# An antibody Fv against a Xylella DUF3077 protein

The target is a DUF3077 domain-containing protein from the bacterium Xylella fastidiosa. Its site is mostly helical, with a mix of hydrophobic, polar and charged side chains. Nothing here is measured in a lab: every structure and every effect is a computer prediction.

Target sequence: MSKLSVLDIDPLFAHQYISCMNISVSNLESTVEAIQGALVLMFRVASKASDNKILDKVHLMYMSSLDIVSEIEEVKQYLSSLSSVYSISDI

Starting heavy and light variable domains: VH: QVQLVQSGAEVKKPGASVKVSCKASGYTFTDYFMHWVRQAPGQGLEWMGYIFPRLDFTKYNEKFRGKATMTSDTSASTAYMELSSLRSDDTAVYYCARSEQIKSKEIYWGQGTTVTVSS VL: DIVMTQSPSTLSASVGDRVTITCKASQDIEDYLAWYQQKPGKAPKLLISDATTLASGVPSRFSGSGSGTEFTLTISSLQPDDFATYFCQQTYSTPLTFGQGTKLEIK

Backbone model:
């Protein structure tokens, strides 16, 4: 368990915090997916037009977005483990 | 380590086809450009095109459209180039090369595949 | 298509010489130029990217300069390992194109 998985706070506040964070992470995930969709379209168009300036920038942005997705998944895993701790504290 | 290992030399008659493979290792195959470049005996280098495997997107040098077909198998981390209707002037060494971007300060080359077309 | 023209086609030099190879582009390619070294029977090796950036593991005696339409590769003190053929390549637009090459021979 990470240090954050044992927060010393009111259980009701912990549930509200986790719920808010889950909604925020879901919205962030949707936004990144929309960005990736736009980048794929730009990639295809720039490649067809032989515009390597735009193509290389779009490729870099797309690769950076994969790093963001990776960080989002880590946050989701942490929030899941935190939710588990506060869900089973009576056992 | 990034490595590109190409299939072995081929001797073909005019009118035949050949499929050259380029097996990649040491990196995420889908996220990089794979180029094909040829070099006729005693001649310079000629860019044939690239593939971007994640999007299954190909860009051909128009000189080779209809002659060359570039594909990839992402499950095998392997790029392929097929040459059809071979002629004697298709005799060359064919290289695969990986770049991160088109304007890249790192590029890795396969060892080359010699294709000889003779009667 | 962007035509890349190298000069000279052949260059004879001795160990220790300073040599310069020139590459001209048929249009402005900014700094979208790479230099390669190739030895017989081997794949090309990247020396310089972005006209001036030395590739990893390349000796500092190699340097590149220029932008726009004219570019140079300089070897400040020629070594025995440097006898090879050199190519420039533009990466500004597809089709990507190479110069015809410069063969550097021992005098």
């Amino acid at each position: 368990m990470s240090k954050l998985s044992v927060l010393d706070i009111d259980p009701l506040f912990a549930h509200q915090y986790i719920s808010c964070m889950n909604i925020s992470v879901s919205n962030l995930e949707s936004t990144v997916e929309a960005i990736q969709g736009a980048l794929v379209l730009m990639f295809r168009v720039a490649s067809k037009a032989s515009d390597n300036k735009i193509l290389d920038k779009v490729h870099l942005m797309y690769m950076s977005s994969l790093d963001i997705v990776s960080e989002i998944e880590e946050v989701k895993q942490y929030l899941s483990s935190l939710s588990s701790v506060y869900s089973i504290s009576d056992i | 380590q990034v490595q590109l290992v190409q299939s072995g030399a081929e001797v073909k008659k005019p009118g035949a086809s050949v499929k050259v493979s380029c097996k990649a290792s040491g990196y995420t195959f889908t996220d990089y450009f794979m180029h094909w470049v040829r070099q006729a005996p005693g001649q310079g280098l000629e860019w044939m095109g690239y593939i971007f495997p994640r999007l299954d997107f190909t860009k051909y040098n128009e000189k080779f459209r209809g002659k060359a077909t570039m594909t990839s198998d992402t499950s095998a981390s392997t790029a392929y180039m097929e040459l059809s209707s071979l002629r004697s002037d298709d005799t060359a060494v064919y290289y695969c090369a990986r770049s991160e971007q088109i304007k890249s300060k790192e590029i890795y080359w396969g060892q080359g595949t010699t294709v000889t077309v003779s009667s | 298509d962007i035509v890349m023209t190298q000069s000279p086609s052949t260059l004879s030099a001795s160990v220790g010489d300073r040599v310069t190879i020139t590459c001209k582009a048929s249009q402005d390619i900014e700094d979208y130029l790479a230099w390669y070294q190739q030895k017989p029977g081997k794949a090309p090796k990247l020396l310089i990217s972005d006209a001036t950036t030395l590739a990893s593991g390349v000796p500092s005696r190699f340097s590149g300069s220029g932008s726009g339409t004219e570019f140079t590769l300089t070897i400040s003190s020629l070594q025995p390992d440097d006898f090879a053929t050199y190519f420039c390549q533009q990466t500004y637009s597809t089709p990507l194109t190479f110069g015809q090459g410069t063969k550097l021979e021992i005098k």

Residues marked heavy or light belong to the binder. Numbering runs sequentially along each chain, without an antibody numbering scheme.

## Heavy CDR1 and the light-chain loops

Heavy Asp31 rests on target Met63, and its backbone hydrogen-bonds to target His59. The light Tyr92 backbone bonds to target Asn52. Is the mutant with heavy D31Q and light Y92K a stronger binder than the start?

Prediction: No, weaker. It has no reliable modelled pose, and the two effects cannot be separated.

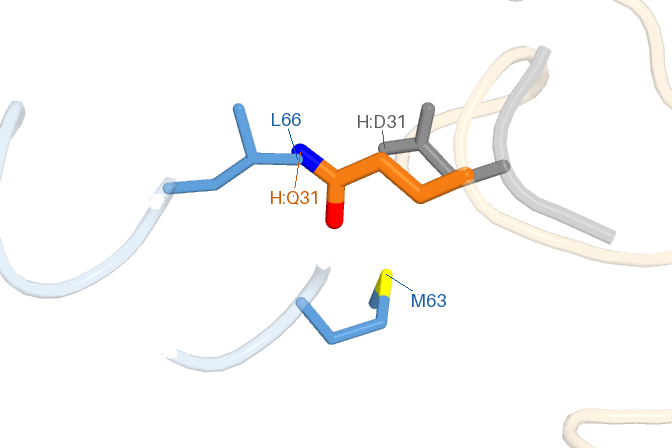
Heavy D31Q near target Met63 and Leu66, with the old side chain gray, the new one orange and target residues blue. Throughout, dashed lines are the polar contacts of just the one model drawn; some don't hold up in repeat predictions, and the text doesn't count them.

What is the verdict on light Y92N alone, at that same contact with target Asn52?

Prediction: Detrimental. The pose is again uncertain. Asparagine could make the same backbone bond, so the aromatic ring may matter.

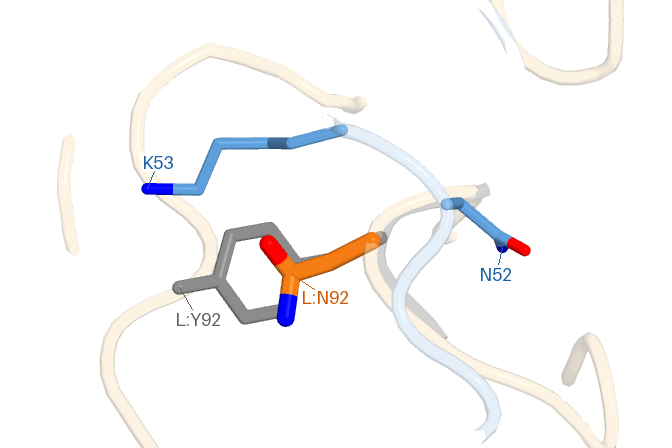
Light Y92N beside target Asn52 and Lys53.

Light Glu30 forms a salt bridge with target Lys53. How does light E30Q affect binding strength?

Prediction: It is unaffected. Glutamine only grazes the lysine, suggesting that the bridge adds little. The start remains the current lead.

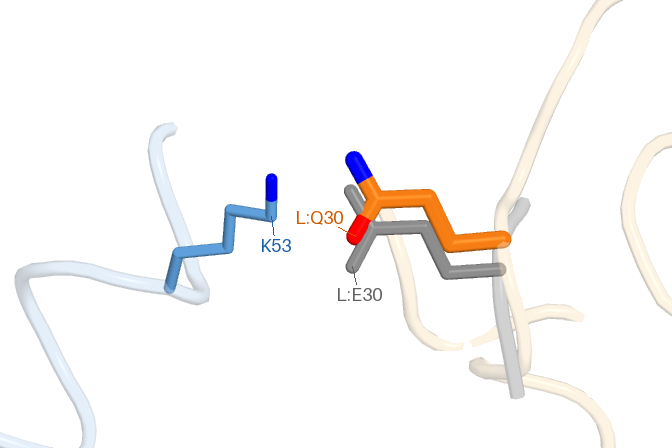
Light E30Q beside target Lys53.

## Across the heavy-chain loops

The heavy Lys103 backbone hydrogen-bonds to target Asp56. Does heavy K103P make the binder stick better?

Prediction: No, binding gets worse. No dependable pose emerges. Proline lacks an amide hydrogen and restricts the backbone, so it may remove that bond or distort the loop.

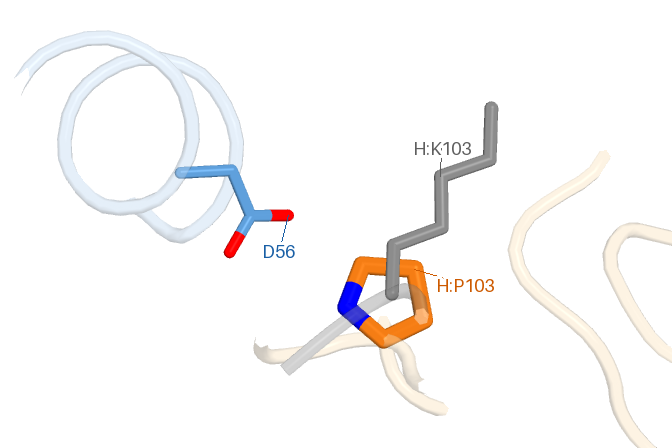
Heavy K103P beside target Asp56.

Heavy Phe52 lies against target Phe43 and His59, and heavy Phe57 against target Phe43, Ser47 and Lys48. What happens to affinity with heavy F52M and F57M?

Prediction: It holds steady. Heavy Met52 keeps the same partners, while heavy Met57 meets target Phe43 and Arg44. Flexible hydrophobic chains apparently stand in for the rings. Neither is carried forward.

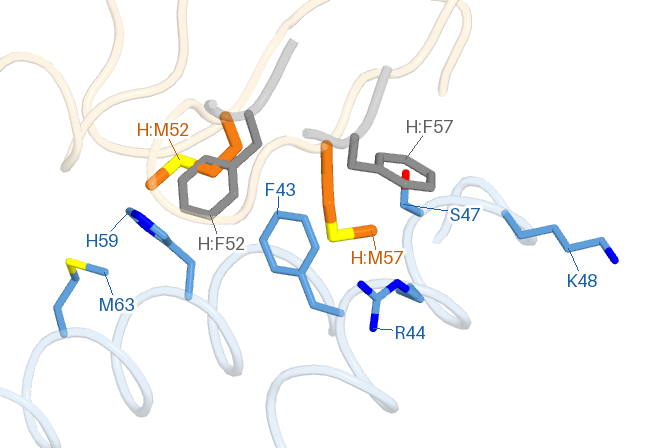
Heavy F52M and F57M among target Phe43, Arg44, Ser47 and His59.

Heavy Ile102 touches target Asn52 and Asp56 and, like heavy Lys103, bonds to that aspartate through its backbone. Is the heavy I102H and K103H mutant stronger than the current lead?

Prediction: No, weaker. It cannot be placed with confidence. Adjacent histidine rings may disturb the backbone's approach, though either replacement could be responsible.

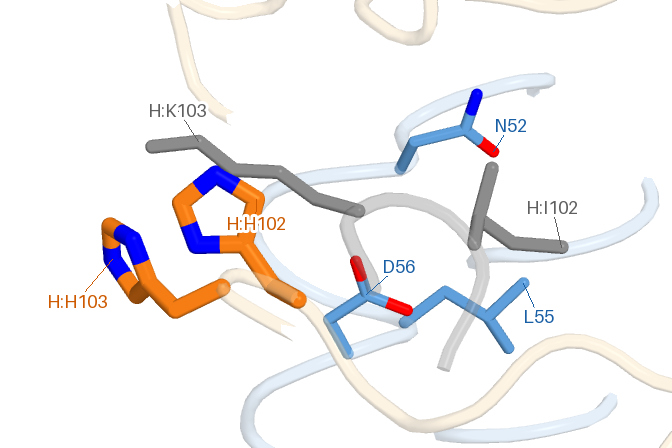
Heavy I102H and K103H, laid onto the earlier design's pose, near target Asn52, Leu55 and Asp56.

Heavy Phe33 and Phe52 both contact target Phe43 and His59, and the former also reaches target Leu55. What is the verdict on heavy F33P with F52Y?

Prediction: Strongly detrimental. There is no trustworthy pose. Trading an aromatic ring for proline could cost both packing and loop shape, but the tyrosine may contribute too.

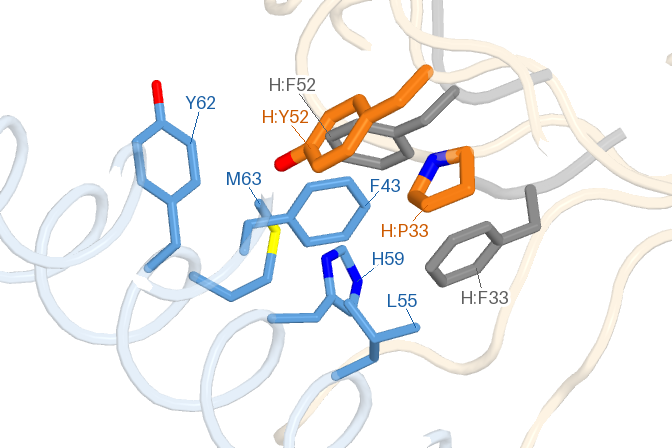
Heavy F33P and F52Y near target Phe43, Leu55 and His59.

Back at heavy Ile102, against target Asn52 and Asp56, what does I102M do to binding strength?

Prediction: It increases, and this mutant becomes the current lead. Methionine keeps the packing and backbone bond, while light Glu30 and Tyr92 gain packing against target Lys53. An unbranched chain may let the neighbouring loops settle closer.

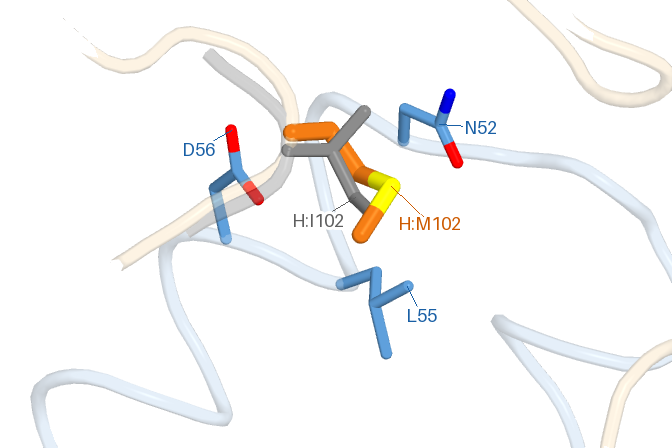
Heavy I102M among target Asn52, Leu55 and Asp56.

## Heavy CDR2 and the CDR3 loops

In the current lead, heavy Arg54 leans on target Tyr62 and Leu66, and light Ser93 hydrogen-bonds to the target Ser50 backbone. Do heavy R54Y and light S93D improve the grip?

Prediction: No, binding gets much worse. With the pose unresolved, contacts cannot explain the drop or assign it to either replacement.

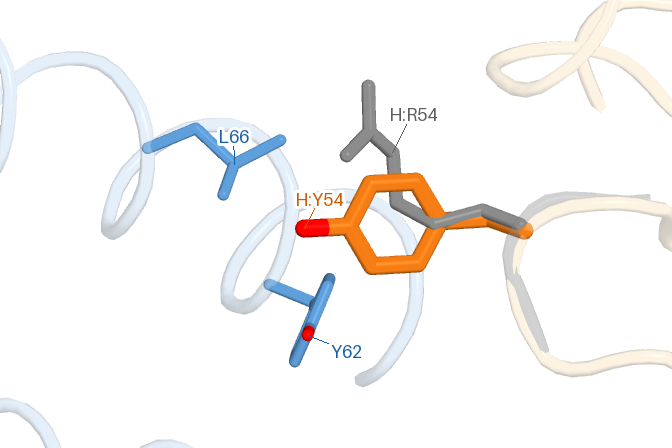
Heavy R54Y beside target Tyr62 and Leu66.

Heavy Gln101 touches target Asp56 and His59 and bonds to the aspartate's backbone. What happens to affinity when heavy Q101K joins heavy R54W, beside target Tyr62 and Leu66?

Prediction: It falls. The tryptophan packs against and hydrogen-bonds to target Tyr62 but leaves Leu66. The lysine retains only packing with target Asp56, and light Tyr92 loses target Lys53. Together, these losses may outweigh the new bond.

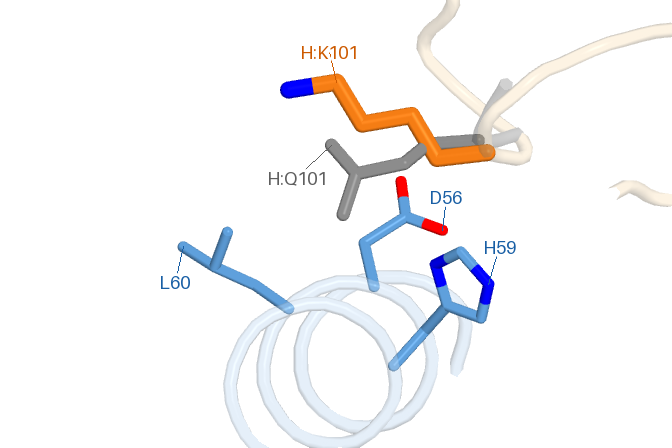
Heavy Q101K near target Asp56, His59 and Leu60.

Heavy Phe52 still sits against target Phe43 and His59. Is the heavy F52E mutant a stronger binder than the current lead?

Prediction: Yes, stronger, and it is carried forward. Glutamate keeps both partners and adds a hydrogen bond to target His59, which loses its bond to the heavy Asp31 backbone. The likely advantage is a chain that packs while its polar tip engages the histidine.

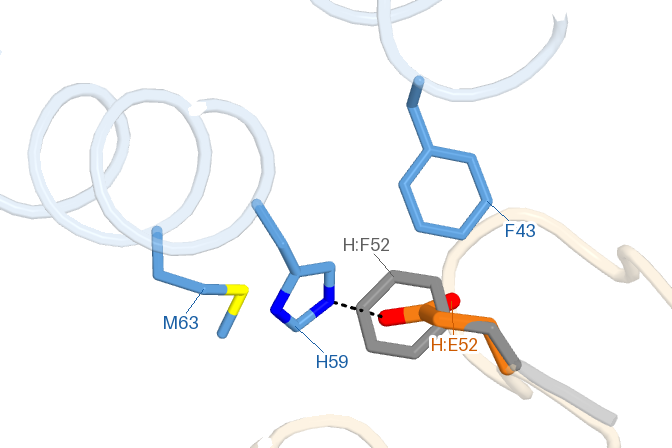
Heavy F52E near target Phe43, His59 and Met63.

With heavy Glu52 now touching target Phe43 and bonded to target His59, what is the verdict on E52V?

Prediction: Strongly detrimental. Valine scarcely reaches target Phe43 and loses His59, although the heavy Asp31 and Glu100 backbones pick up bonds to that histidine. Valine is probably too short, and its side chain cannot hydrogen-bond.

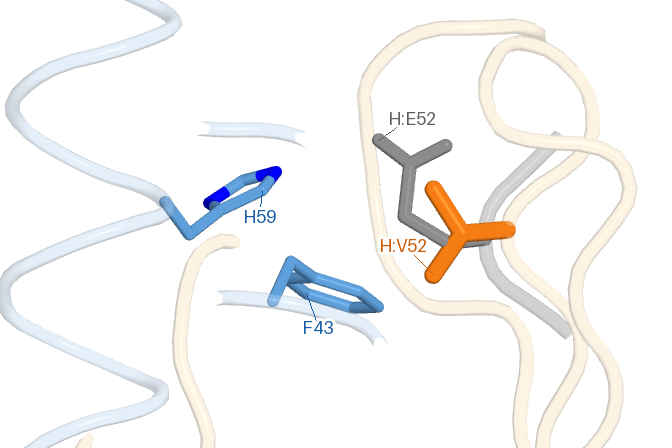
Heavy E52V beside target Phe43 and His59.

## The light-chain loops and the end of heavy CDR2

Light Tyr32 rests on target Lys53, and light Thr94 bonds to target Ser50 through backbone and side chain. How do light Y32W and T94S affect binding strength?

Prediction: It increases, and both join the current lead. Tryptophan spans target Asn52, Lys53 and Asp56, while serine keeps only the backbone bond. Heavy Met102 gains target Leu55, and heavy Gln101 loses its bond to target Asp56. The broader ring plausibly helps, but neither replacement is tested alone.

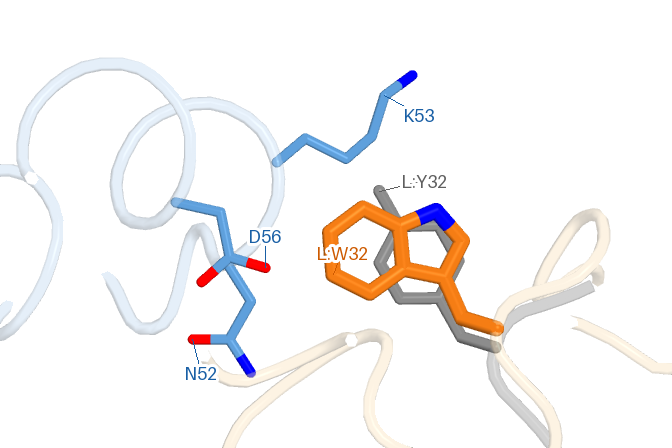
Light Y32W beside target Asn52, Lys53 and Asp56.

Heavy Lys59 touches target Ser47 and bonds to its backbone and to target Ser50. Light Tyr92 lies against target Lys53. Do heavy K59S and light Y92W make the binder stick better?

Prediction: No, binding stays roughly where it was. Serine only brushes target Ser47, tryptophan keeps target Lys53, and heavy Met102 loses target Leu55. The heavy Lys59 bonds may be dispensable, or the effects may cancel. Neither replacement is kept.

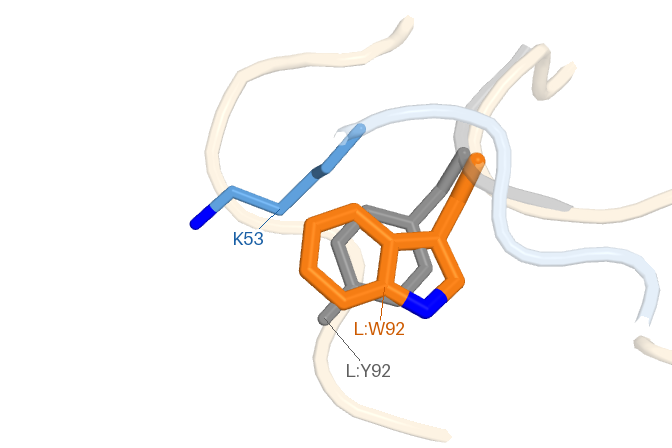
Light Y92W beside target Lys53.

Heavy Phe57 now covers target Phe43, Arg44 and Ser47, near the heavy Lys59 bonds to target Ser47 and Ser50. What happens to affinity with heavy F57L and K59N?

Prediction: It holds steady, so the current lead stays. Leucine retains target Phe43 and Arg44, and asparagine bonds to target Ser47 but not Ser50. Smaller residues seem to do enough of each job.

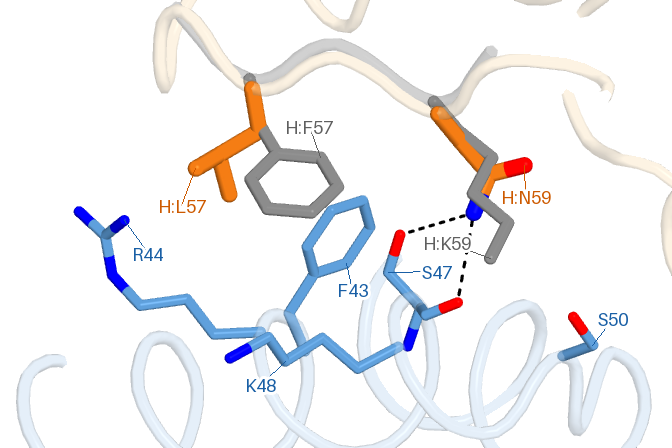
Heavy F57L and K59N near target Phe43, Arg44, Ser47 and Ser50.

Does heavy F57I alone, replacing the ring over target Phe43, Arg44 and Ser47, give a stronger binder?

Prediction: No, an equivalent one, which is not carried forward. Isoleucine holds target Phe43 and Arg44, and heavy Tyr50 gains contact with target Leu55. A hydrophobic side chain seems sufficient here, even without a ring.

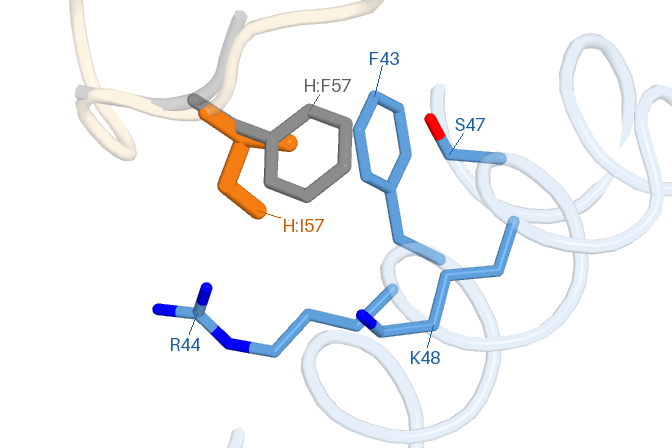
Heavy F57I near target Phe43, Arg44, Ser47 and Lys48.

## The whole interface

The top-ranked design carries heavy F52E and I102M with light Y32W and T94S. It is predicted to bind far better than the start, with moderate confidence in its modelled interface.

Its sequence: VH: QVQLVQSGAEVKKPGASVKVSCKASGYTFTDYFMHWVRQAPGQGLEWMGYIEPRLDFTKYNEKFRGKATMTSDTSASTAYMELSSLRSDDTAVYYCARSEQMKSKEIYWGQGTTVTVSS VL: DIVMTQSPSTLSASVGDRVTITCKASQDIEDWLAWYQQKPGKAPKLLISDATTLASGVPSRFSGSGSGTEFTLTISSLQPDDFATYFCQQTYSSPLTFGQGTKLEIK

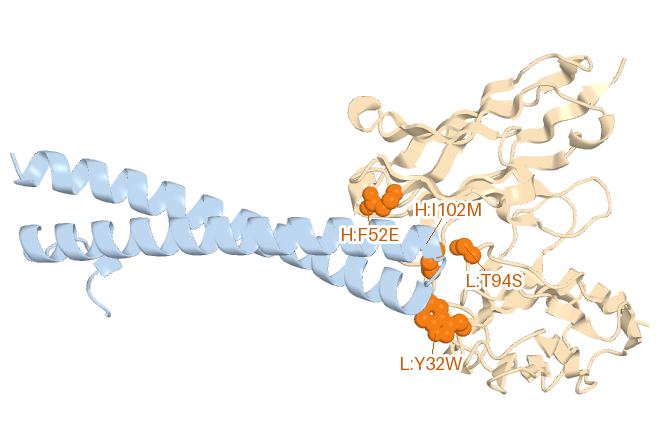
The whole complex, with the target pale blue, the binder pale orange and side chains that differ from the start as orange spheres.

Around target Phe43 and His59, the predictions favor packing combined with a well-placed polar group: glutamate at heavy 52, alongside the retained heavy Phe33 and a hydrophobic residue at heavy 57. Around target Asn52, Lys53 and Asp56, they favor methionine at heavy 102, a heavy CDR3 backbone free to hydrogen-bond, an aromatic ring at light 92, and light Trp32 paired with Ser94. Charge appears optional at light 30 and heavy 59.

The predictions argue against valine at heavy 52, proline at heavy 103 and asparagine at light 92. Other warnings come only from paired replacements and are harder to assign, notably proline at heavy 33, histidines at heavy 102 and 103, aromatics at heavy 54, and new charges at heavy 101 or light 92 and 93.